Designing a minibinder for a cyclic nucleotide-binding domain protein

The target is a cyclic nucleotide-binding domain-containing protein from Embleya.

Target sequence: MFHVSGRIGLIPKQHLDRLLAFGRPVTFEPGTRLFEEDRPARSFWLVEGGSVCLDVHVPGGHPATVETLGPGELVGWSWLFPPYRWHLGGRAVGPVRAVEFDAGAVRAECERDPDFGRAINLVCAQVIADRLQASRLRLLDLYGPHHAANDDLAER

Starting binder sequence: MSEDELAEIFLRSKDEDLRALFYVYLILRRIYDRNGGNDEEVKKVLEDAEKLFKEVIERRRRR

Modelled complex:
């Protein structure tokens, strides 16, 4: 039985049940790396217990913490867009319980059933927008004098 | 700014959240247009995303 909260819990029950059917329960020991920058994004997660720390590689330094995600939060968005490769990493801070989804399977179902795809993309947009609002000032400060999304934008 | 210009900015952003939101925005835009513009729930999300994209562009110009 999966525990669902936050905006994901607002998905209509029919579609939520279908989404959860693509999931399986997993656990991670403290310090376990769930995913790494530049690796294929084949999975994503819903945290049920514990915390997952998101980080990015910073030139010349140690990974920088971007955000910490807790129960009810989705981990990972790089599976939504080509080339489906992680743009940040994720690591279990302490013990983590989560639901792990097959990203390819979920994406395929979104394409096969437009009503399901609508429901999933709608809630994903809402969750991402909430997360961006929470981190907006930090992100915009990283844009410095670079005026376009070119190669020398080292945001995060 | 045109949709193509926004795509150059946001689809190439190194910020995973911005790229993901813009991609999802394009999908929802297609869904909205296919329904003849009659989906108020999707419309609200599109408008909220557009506001956020505009704010990012405006703040970038000030730096």

All structures and binding changes here are computed predictions, with nothing measured in the lab.

Problem: Is replacing the binder's Asn38 with Lys likely to harm binding?

Solution: No, it is likely neutral. Position 38 lies in the loop between the binder's two helices, and neither side chain makes steady contact with the target. The binder shifts in its site without benefit, so the starting design remains the current lead.

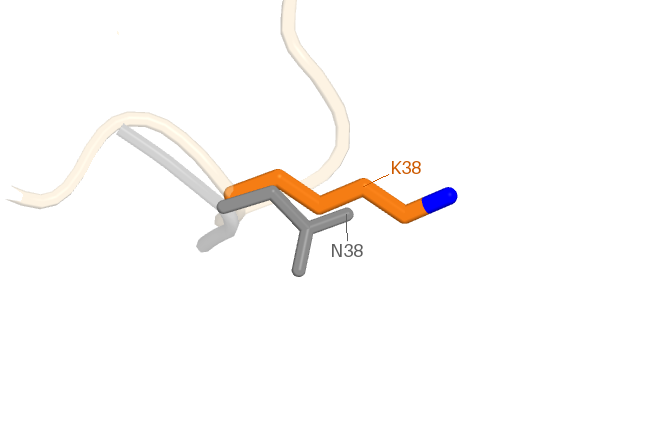
Asn38 to Lys, with the old side chain in gray and the new in orange; target residues, blue in these close-ups, are too distant to appear here. These views use one predicted model apiece and draw its polar contacts as dashes; the text follows the consensus of the predictions, so the two can differ.

Problem: How does Arg19 to Tyr change binding to the target?

Solution: It boosts predicted binding. In the binder's first helix, Arg19 hydrogen bonds to the target's His87. Tyr gives up that bond but rests against both His87 and Phe81, and its ring probably suits this aromatic loop surface better than a flexible, charged chain. This design becomes the current lead.

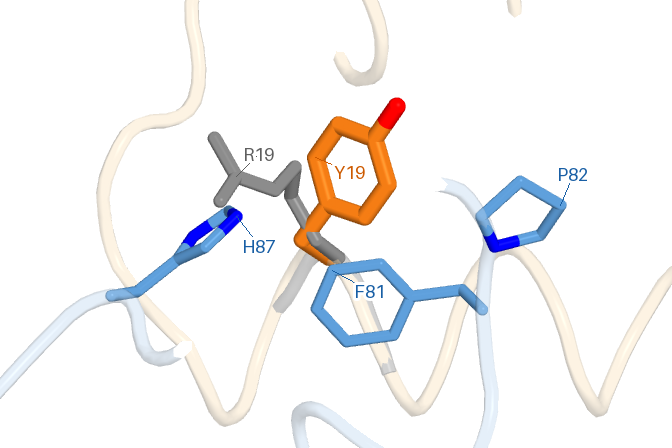
Arg19 to Tyr, with the target's Phe81, Pro82 and His87.

Problem: What is the expected affinity change for Ile27 to Thr?

Solution: None to speak of. Both side chains lie against the target's Asn121 from the first helix, although the binder's Tyr19 loses touch with the target's His87. A smaller, more polar residue seems acceptable opposite this polar partner. The lead keeps Ile27.

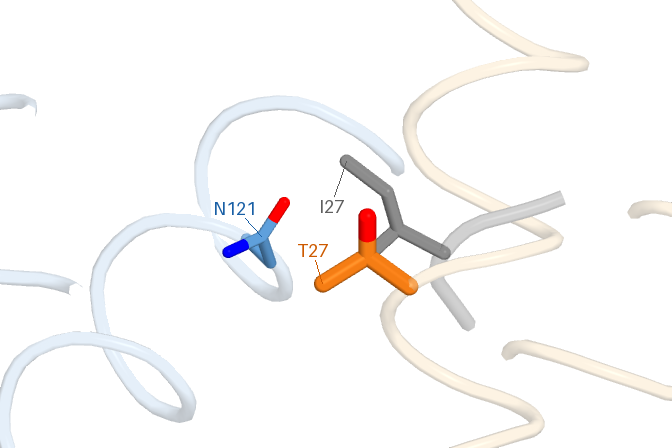
Ile27 to Thr, with the target's Asn121.

Problem: Does Lys14 to Ser weaken binding?

Solution: No, predicted binding looks unaffected. Lys14, in the first helix, only grazes the target's His87, and Ser only grazes its Leu132. The binder shifts, bringing its Phe10, Arg12 and Glu16 into contact with the target's Leu139, His57 backbone and Phe81, respectively, while its Leu52 leaves the target's Leu132. These changes may cancel out, and the lead stands.

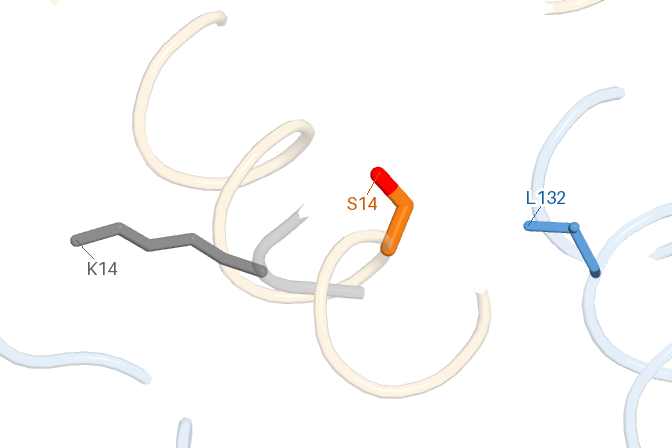
Lys14 to Ser, with the target's Leu132 and the old binder overlaid on the new pose.

Problem: Is Glu41 to Leu likely to be harmful to binding?

Solution: Yes, it is likely harmful. From the binder's second helix, Glu41 forms a salt bridge with the target's Arg118 and leans on its Leu122. Leu keeps the nonpolar contact but cannot pair with a charge, which probably explains the loss. Glu41 stays.

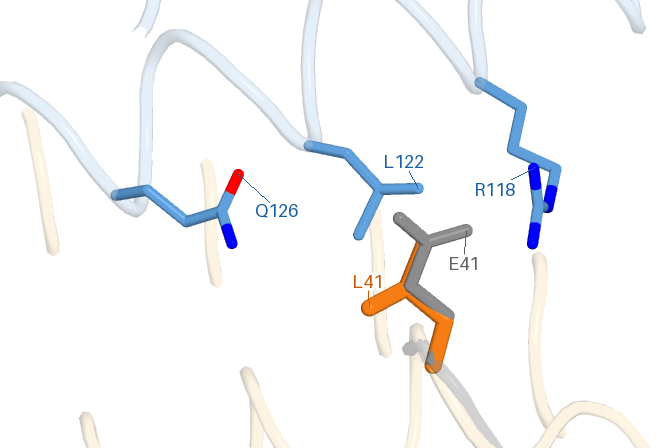
Glu41 to Leu, with the target's Arg118, Leu122 and Gln126.

Problem: What does Val56 to Ile do to binding?

Solution: It leaves predicted binding about as it is. Neither residue holds a steady contact with the target from this spot in the second helix. The binder's Arg59 now lies against the target's Arg136, but two positive side chains probably have little to offer each other. The lead is unchanged.

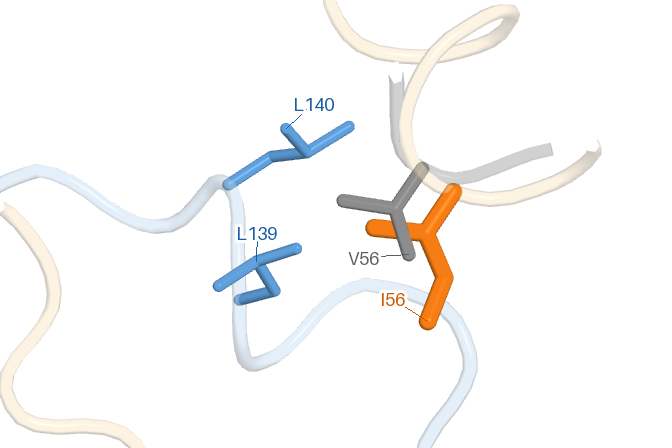
Val56 to Ile, with the target's Leu139 and Leu140.

Problem: What affinity change is expected from Leu28 to Glu?

Solution: A large decrease. Leu28 reaches from the first helix to the target's Asn121 and Leu122. With Glu there, no reliable bound arrangement emerges, so there are no new contacts to read. Putting a charge where a nonpolar side chain meets the target's helix is plausibly costly. Leu28 stays.

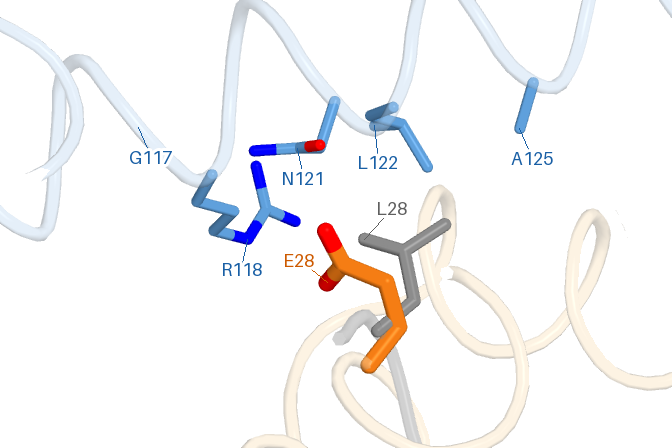
Leu28 to Glu, overlaid on the earlier pose, with the target's Arg118, Asn121, Leu122 and Ala125.

Problem: Do Val24 to Ile, Ile27 to Ala and Glu41 to Asp together weaken binding?

Solution: Yes, greatly, in the prediction. Ile24 keeps Val's contacts with the target's Leu80, Asn121 and Ala125 and adds Cys124. Ala27 hardly reaches the target's Asn121, and Asp41 keeps the salt bridge to Arg118 but loses Leu122. The binder's Tyr23 also comes off the target's Leu80. Thinner packing may be responsible, but no single replacement can be blamed, and none is kept.

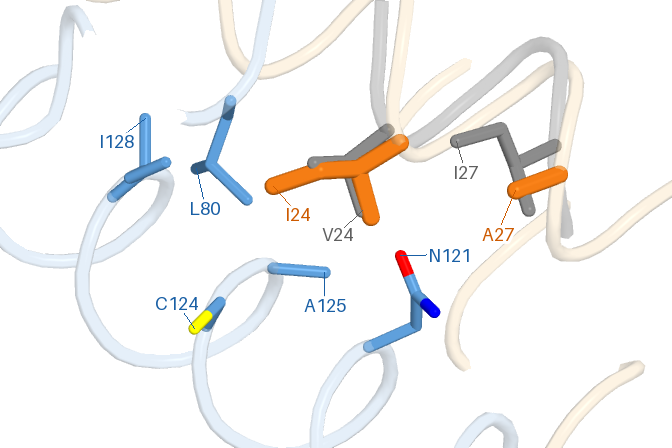
Val24 to Ile and Ile27 to Ala, with the target's Leu80, Asn121, Cys124 and Ala125.

Problem: Is Lys14 to Asn likely to hurt binding?

Solution: No, it is likely neutral. The faint contact with the target's His87 disappears, while the binder's Glu16 picks up the target's Phe81. With Lys, Ser and Asn faring alike, position 14 appears peripheral. The current lead carries on.

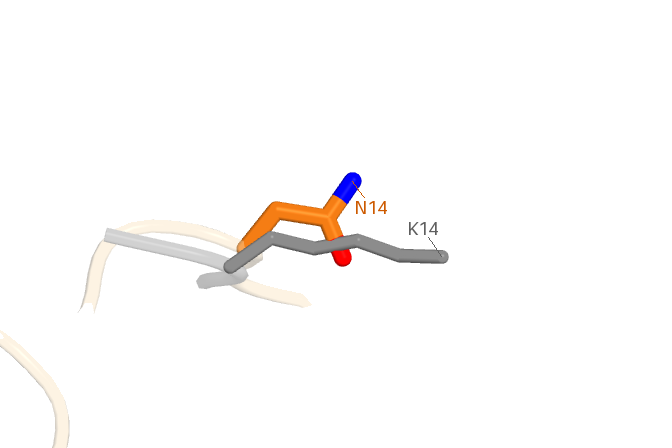
Lys14 to Asn, with no target residue near enough to draw.

Problem: How does Asp17 to Glu alter binding?

Solution: It strengthens predicted binding. Asp17, in the first helix, hydrogen bonds to the target's Trp77 and touches Leu132. Glu loses the hydrogen bond and keeps Leu132, but it also lies along the target's Arg131 and forms a salt bridge with it. The extra methylene probably supplies the reach for that pairing, even though both acids sit near the target's negative Glu67. This design, with Tyr19 and Glu17, becomes the current lead.

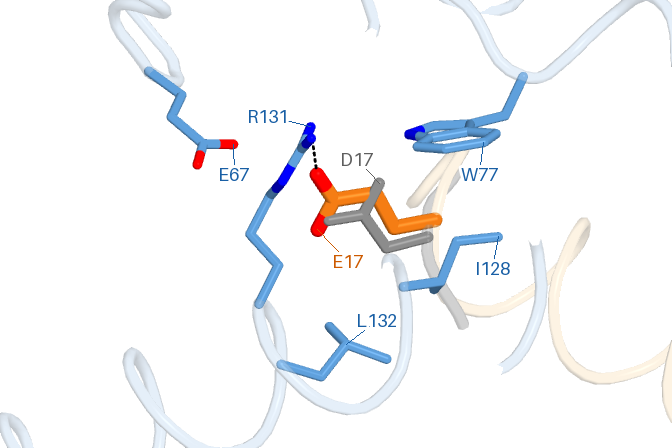
Asp17 to Glu, with the target's Glu67, Trp77, Arg131 and Leu132.

Problem: What is the expected affinity change for Glu16 to Arg, Ala20 to Lys and Leu21 to Ser combined?

Solution: A large decrease. All three sit in the first helix. In the lead, Glu16 hydrogen bonds to the backbone of the target's Trp77 and Ser78 and to the Ser78 side chain, Ala20 fits against Trp77 and Phe81, and Leu21 covers Ala125 and Ile128.

The new design docks differently: Arg16 has no steady partner, Lys20 brushes the target's Val66, and Ser21 hydrogen bonds to its Ser135. The original fit seems lost, though the three effects cannot be separated. The lead stands.

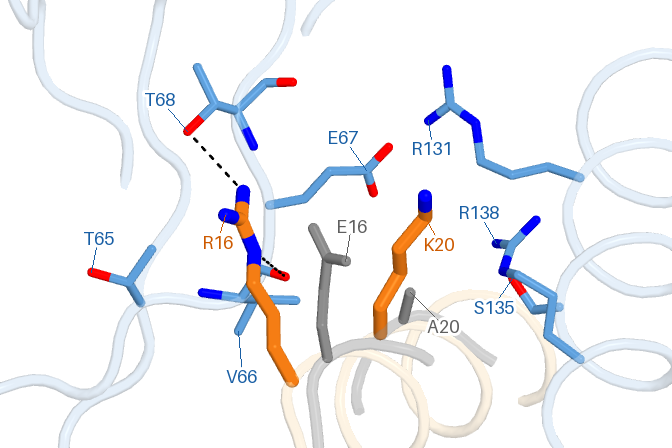
Glu16 to Arg and Ala20 to Lys, with the target's Val66, Glu67 and Ser135 and the old binder overlaid on the new pose.

Problem: Does Leu21 to Asn weaken binding?

Solution: Yes, it is predicted to weaken it severely. Leu21 lies on the target's Ala125 and Ile128, whereas the Asn design finds no dependable placement. Those nonpolar side chains offer an amide no hydrogen bonds, so this patch probably needs a hydrophobic partner. Leu21 is retained.

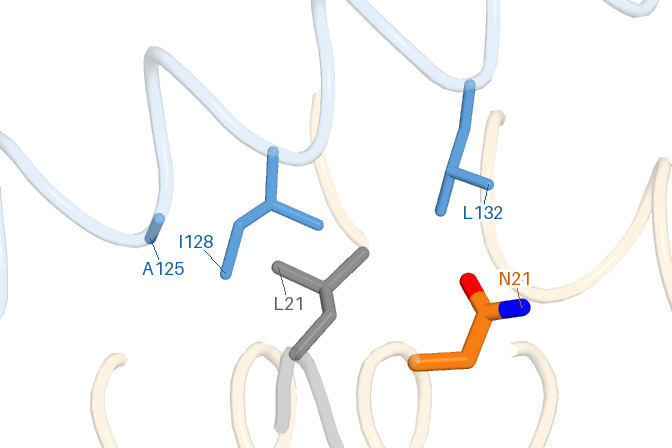
Leu21 to Asn, overlaid on the earlier pose, with the target's Ala125, Ile128 and Leu132.

Problem: Is Leu28 to Trp likely to be harmful to binding?

Solution: Yes, likely very harmful. Leu's fit against the target's Asn121 and Leu122 gives way to an uncertain complex. Trp is hydrophobic but much bulkier, and taken with the Glu result, this suggests that the site demands both modest size and nonpolar character. The lead keeps Leu28.

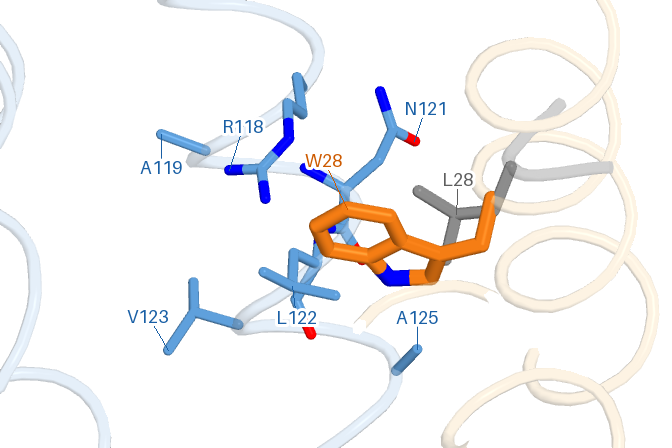
Leu28 to Trp, overlaid on the earlier pose, with the target's Arg118, Asn121, Leu122 and Ala125.

Problem: How do Glu16 to Met, Glu17 to Trp and Ile31 to Trp together change binding?

Solution: They sharply erode predicted binding. Met16 still touches the target's His87 and Leu88 but loses the hydrogen bonds to Trp77 and Ser78. Trp17 spreads over the target's Trp77, Ile128, Arg131 and Leu132, without the salt bridge. Further along the first helix, Trp31 keeps Ile's contact with the target's Arg118 and adds packing and a backbone hydrogen bond at Pro114.

Elsewhere, the binder's Val42 gains the target's Leu122, and its Ala20 loses Trp77. The added packing apparently cannot make up for the lost polar pairings, although each replacement's share is unknown. None is carried forward.

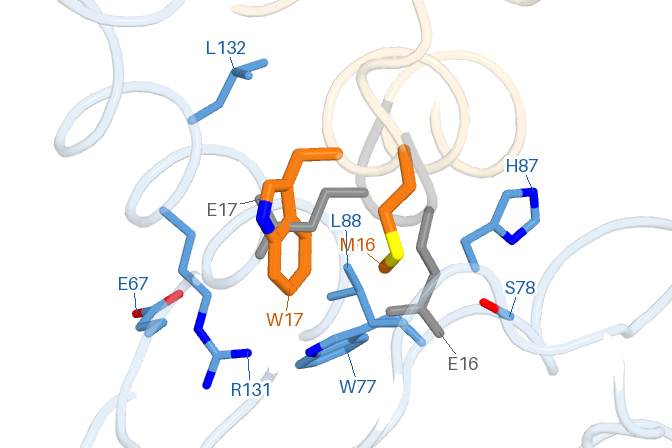
Glu16 to Met and Glu17 to Trp, with the target's Trp77, Ser78, His87 and Arg131.

Problem: What affinity change is expected from combining Glu41 to Leu, Glu55 to Lys and Arg62 to Gln?

Solution: A large decrease. Along the second helix, Leu41 loses the salt bridge to the target's Arg118 and scarcely meets Leu122, while Lys55 loses Glu's salt bridge and packing with Arg136. Position 62 has no steady partner either way. The binder shifts, and its Tyr23 leaves the target's Leu80. Leu41 was already unfavorable alone in an earlier lead, and a positive charge near Arg136 may add to the cost. The lead is unchanged.

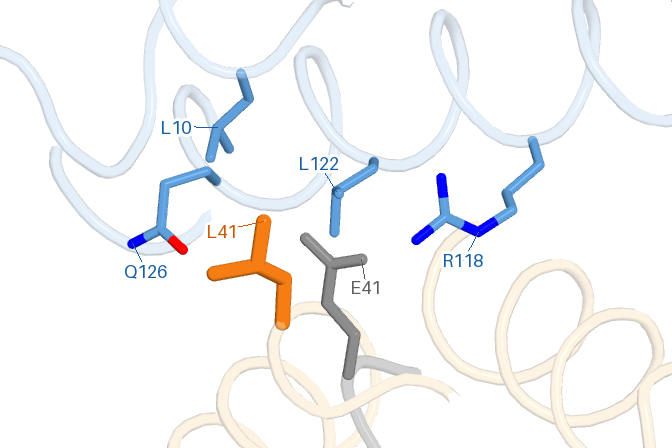
Glu41 to Leu, with the target's Arg118, Leu122 and Gln126.

Problem: Does Glu16 to Lys weaken binding?

Solution: Yes, predicted binding falls steeply. Lys finds a salt bridge with the target's Glu37 and still touches His87, but it gives up Trp77, Ser78 and Leu88. The binder's Glu17 and Tyr23 also lose the target's Leu132 and Leu80, respectively. A carboxylate can accept hydrogen bonds from backbone amides and a serine hydroxyl, which Lys cannot, so Glu16 probably anchors this end of the helix. It stays.

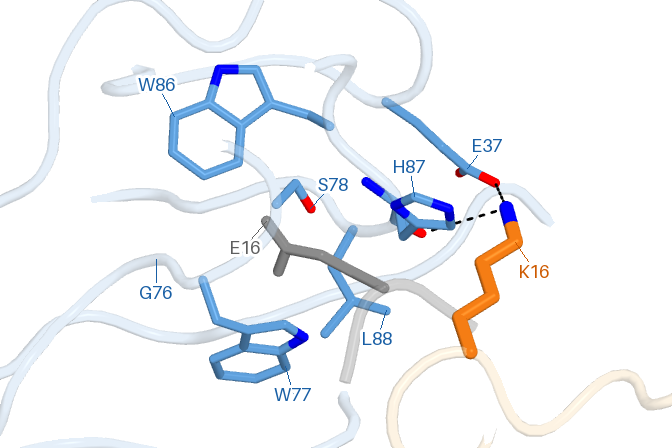
Glu16 to Lys, with the target's Glu37, Trp77, Ser78, His87 and Leu88.

Problem: Is the combination of Ile27 to Ser, Val42 to Asp and Leu52 to Tyr likely to harm binding?

Solution: Yes, it is likely very harmful. In the lead, Ile27 meets the target's Asn121, while in the second helix Val42 meets Arg118 and Leu52 meets Ala129, Leu132 and Gln133. The new design has no trustworthy bound structure. Added polarity at 27 or 42, or bulk at 52, could each contribute. All three are dropped.

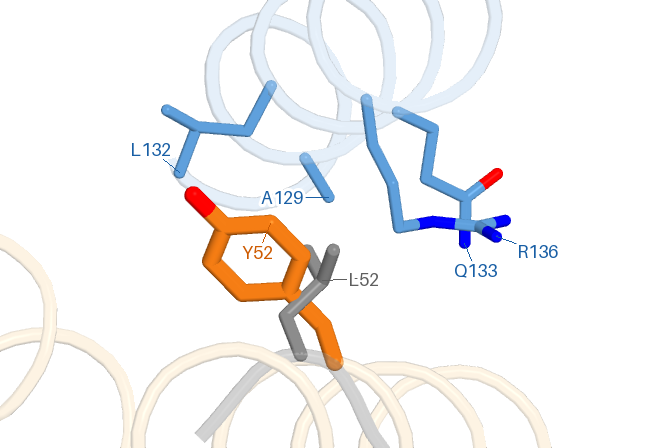
Leu52 to Tyr, overlaid on the earlier pose, with the target's Ala129, Leu132, Gln133 and Arg136.

Problem: How do Lys14 to Ser, Leu52 to Ile and Arg63 to Gln together affect binding?

Solution: They boost predicted binding. Ser14 drops the glancing contact with the target's His87, and the binder's terminal residue 63 has no steady partner before or after. Ile52 keeps the target's Ala129 and Leu132 but releases Gln133, while the binder's Val42 gains Leu122. These small changes do not clearly explain the gain. Ser14 alone was neutral in an earlier lead, and the other two are not tested separately, so the credit goes to the set. This design becomes the current lead.

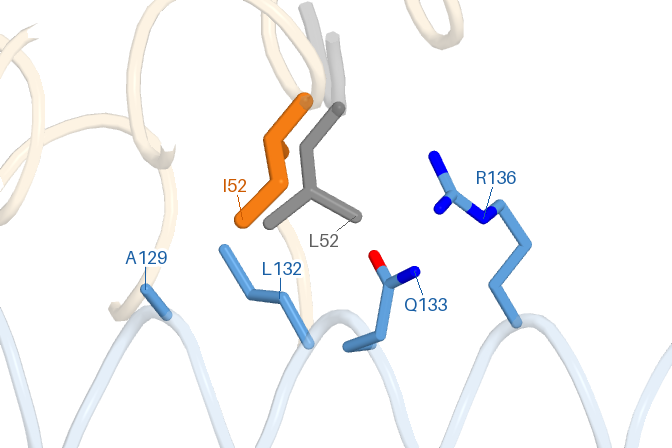
Leu52 to Ile, with the target's Ala129, Leu132, Gln133 and Arg136.

That design is the best overall, carrying Ser14, Glu17, Tyr19, Ile52 and Gln63. Its modelled interface is confident, and its predicted binding is far better than that of the starting design.

Final binder sequence: MSEDELAEIFLRSSDEELYALFYVYLILRRIYDRNGGNDEEVKKVLEDAEKIFKEVIERRRRQ

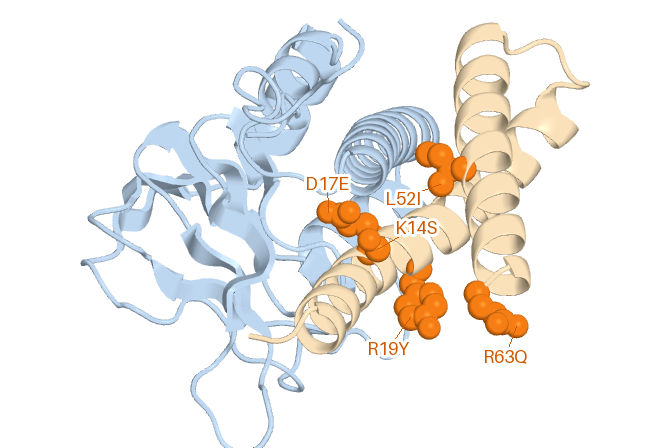
The final complex, with the target in pale blue, the binder in pale orange and side chains that differ from the start as orange spheres.

For this target, the predictions favor a nonpolar binder face held in place by well-positioned acids. Binder position 16 wants Glu for its hydrogen bonds to the target's Trp77 and Ser78. Position 17 prefers Glu to Asp, probably to reach the target's Arg131, and Glu41 joins the binder's Asp39 in pairing with Arg118. Glu55 beside the target's Arg136 also looks worth keeping, though that evidence comes from a combined replacement.

Between these acids, the predictions favor Leu21 against the target's Ala125 and Ile128, and Leu28 against its Asn121 and Leu122. An aromatic residue at binder position 19 suits the target's Phe81, which the binder's Ala20 and Tyr23 also touch. The binder's Val24, Ile31, Val42, Val45 and Ile52 complete the packing along the target's helix, though none is tested alone. Positions 14, 38 and 56 tolerate the changes tried, and 27 accepts Thr. The things to avoid are a positive charge at 16, a polar side chain at 21, charge or bulk at 28, and loss of the acid at 41.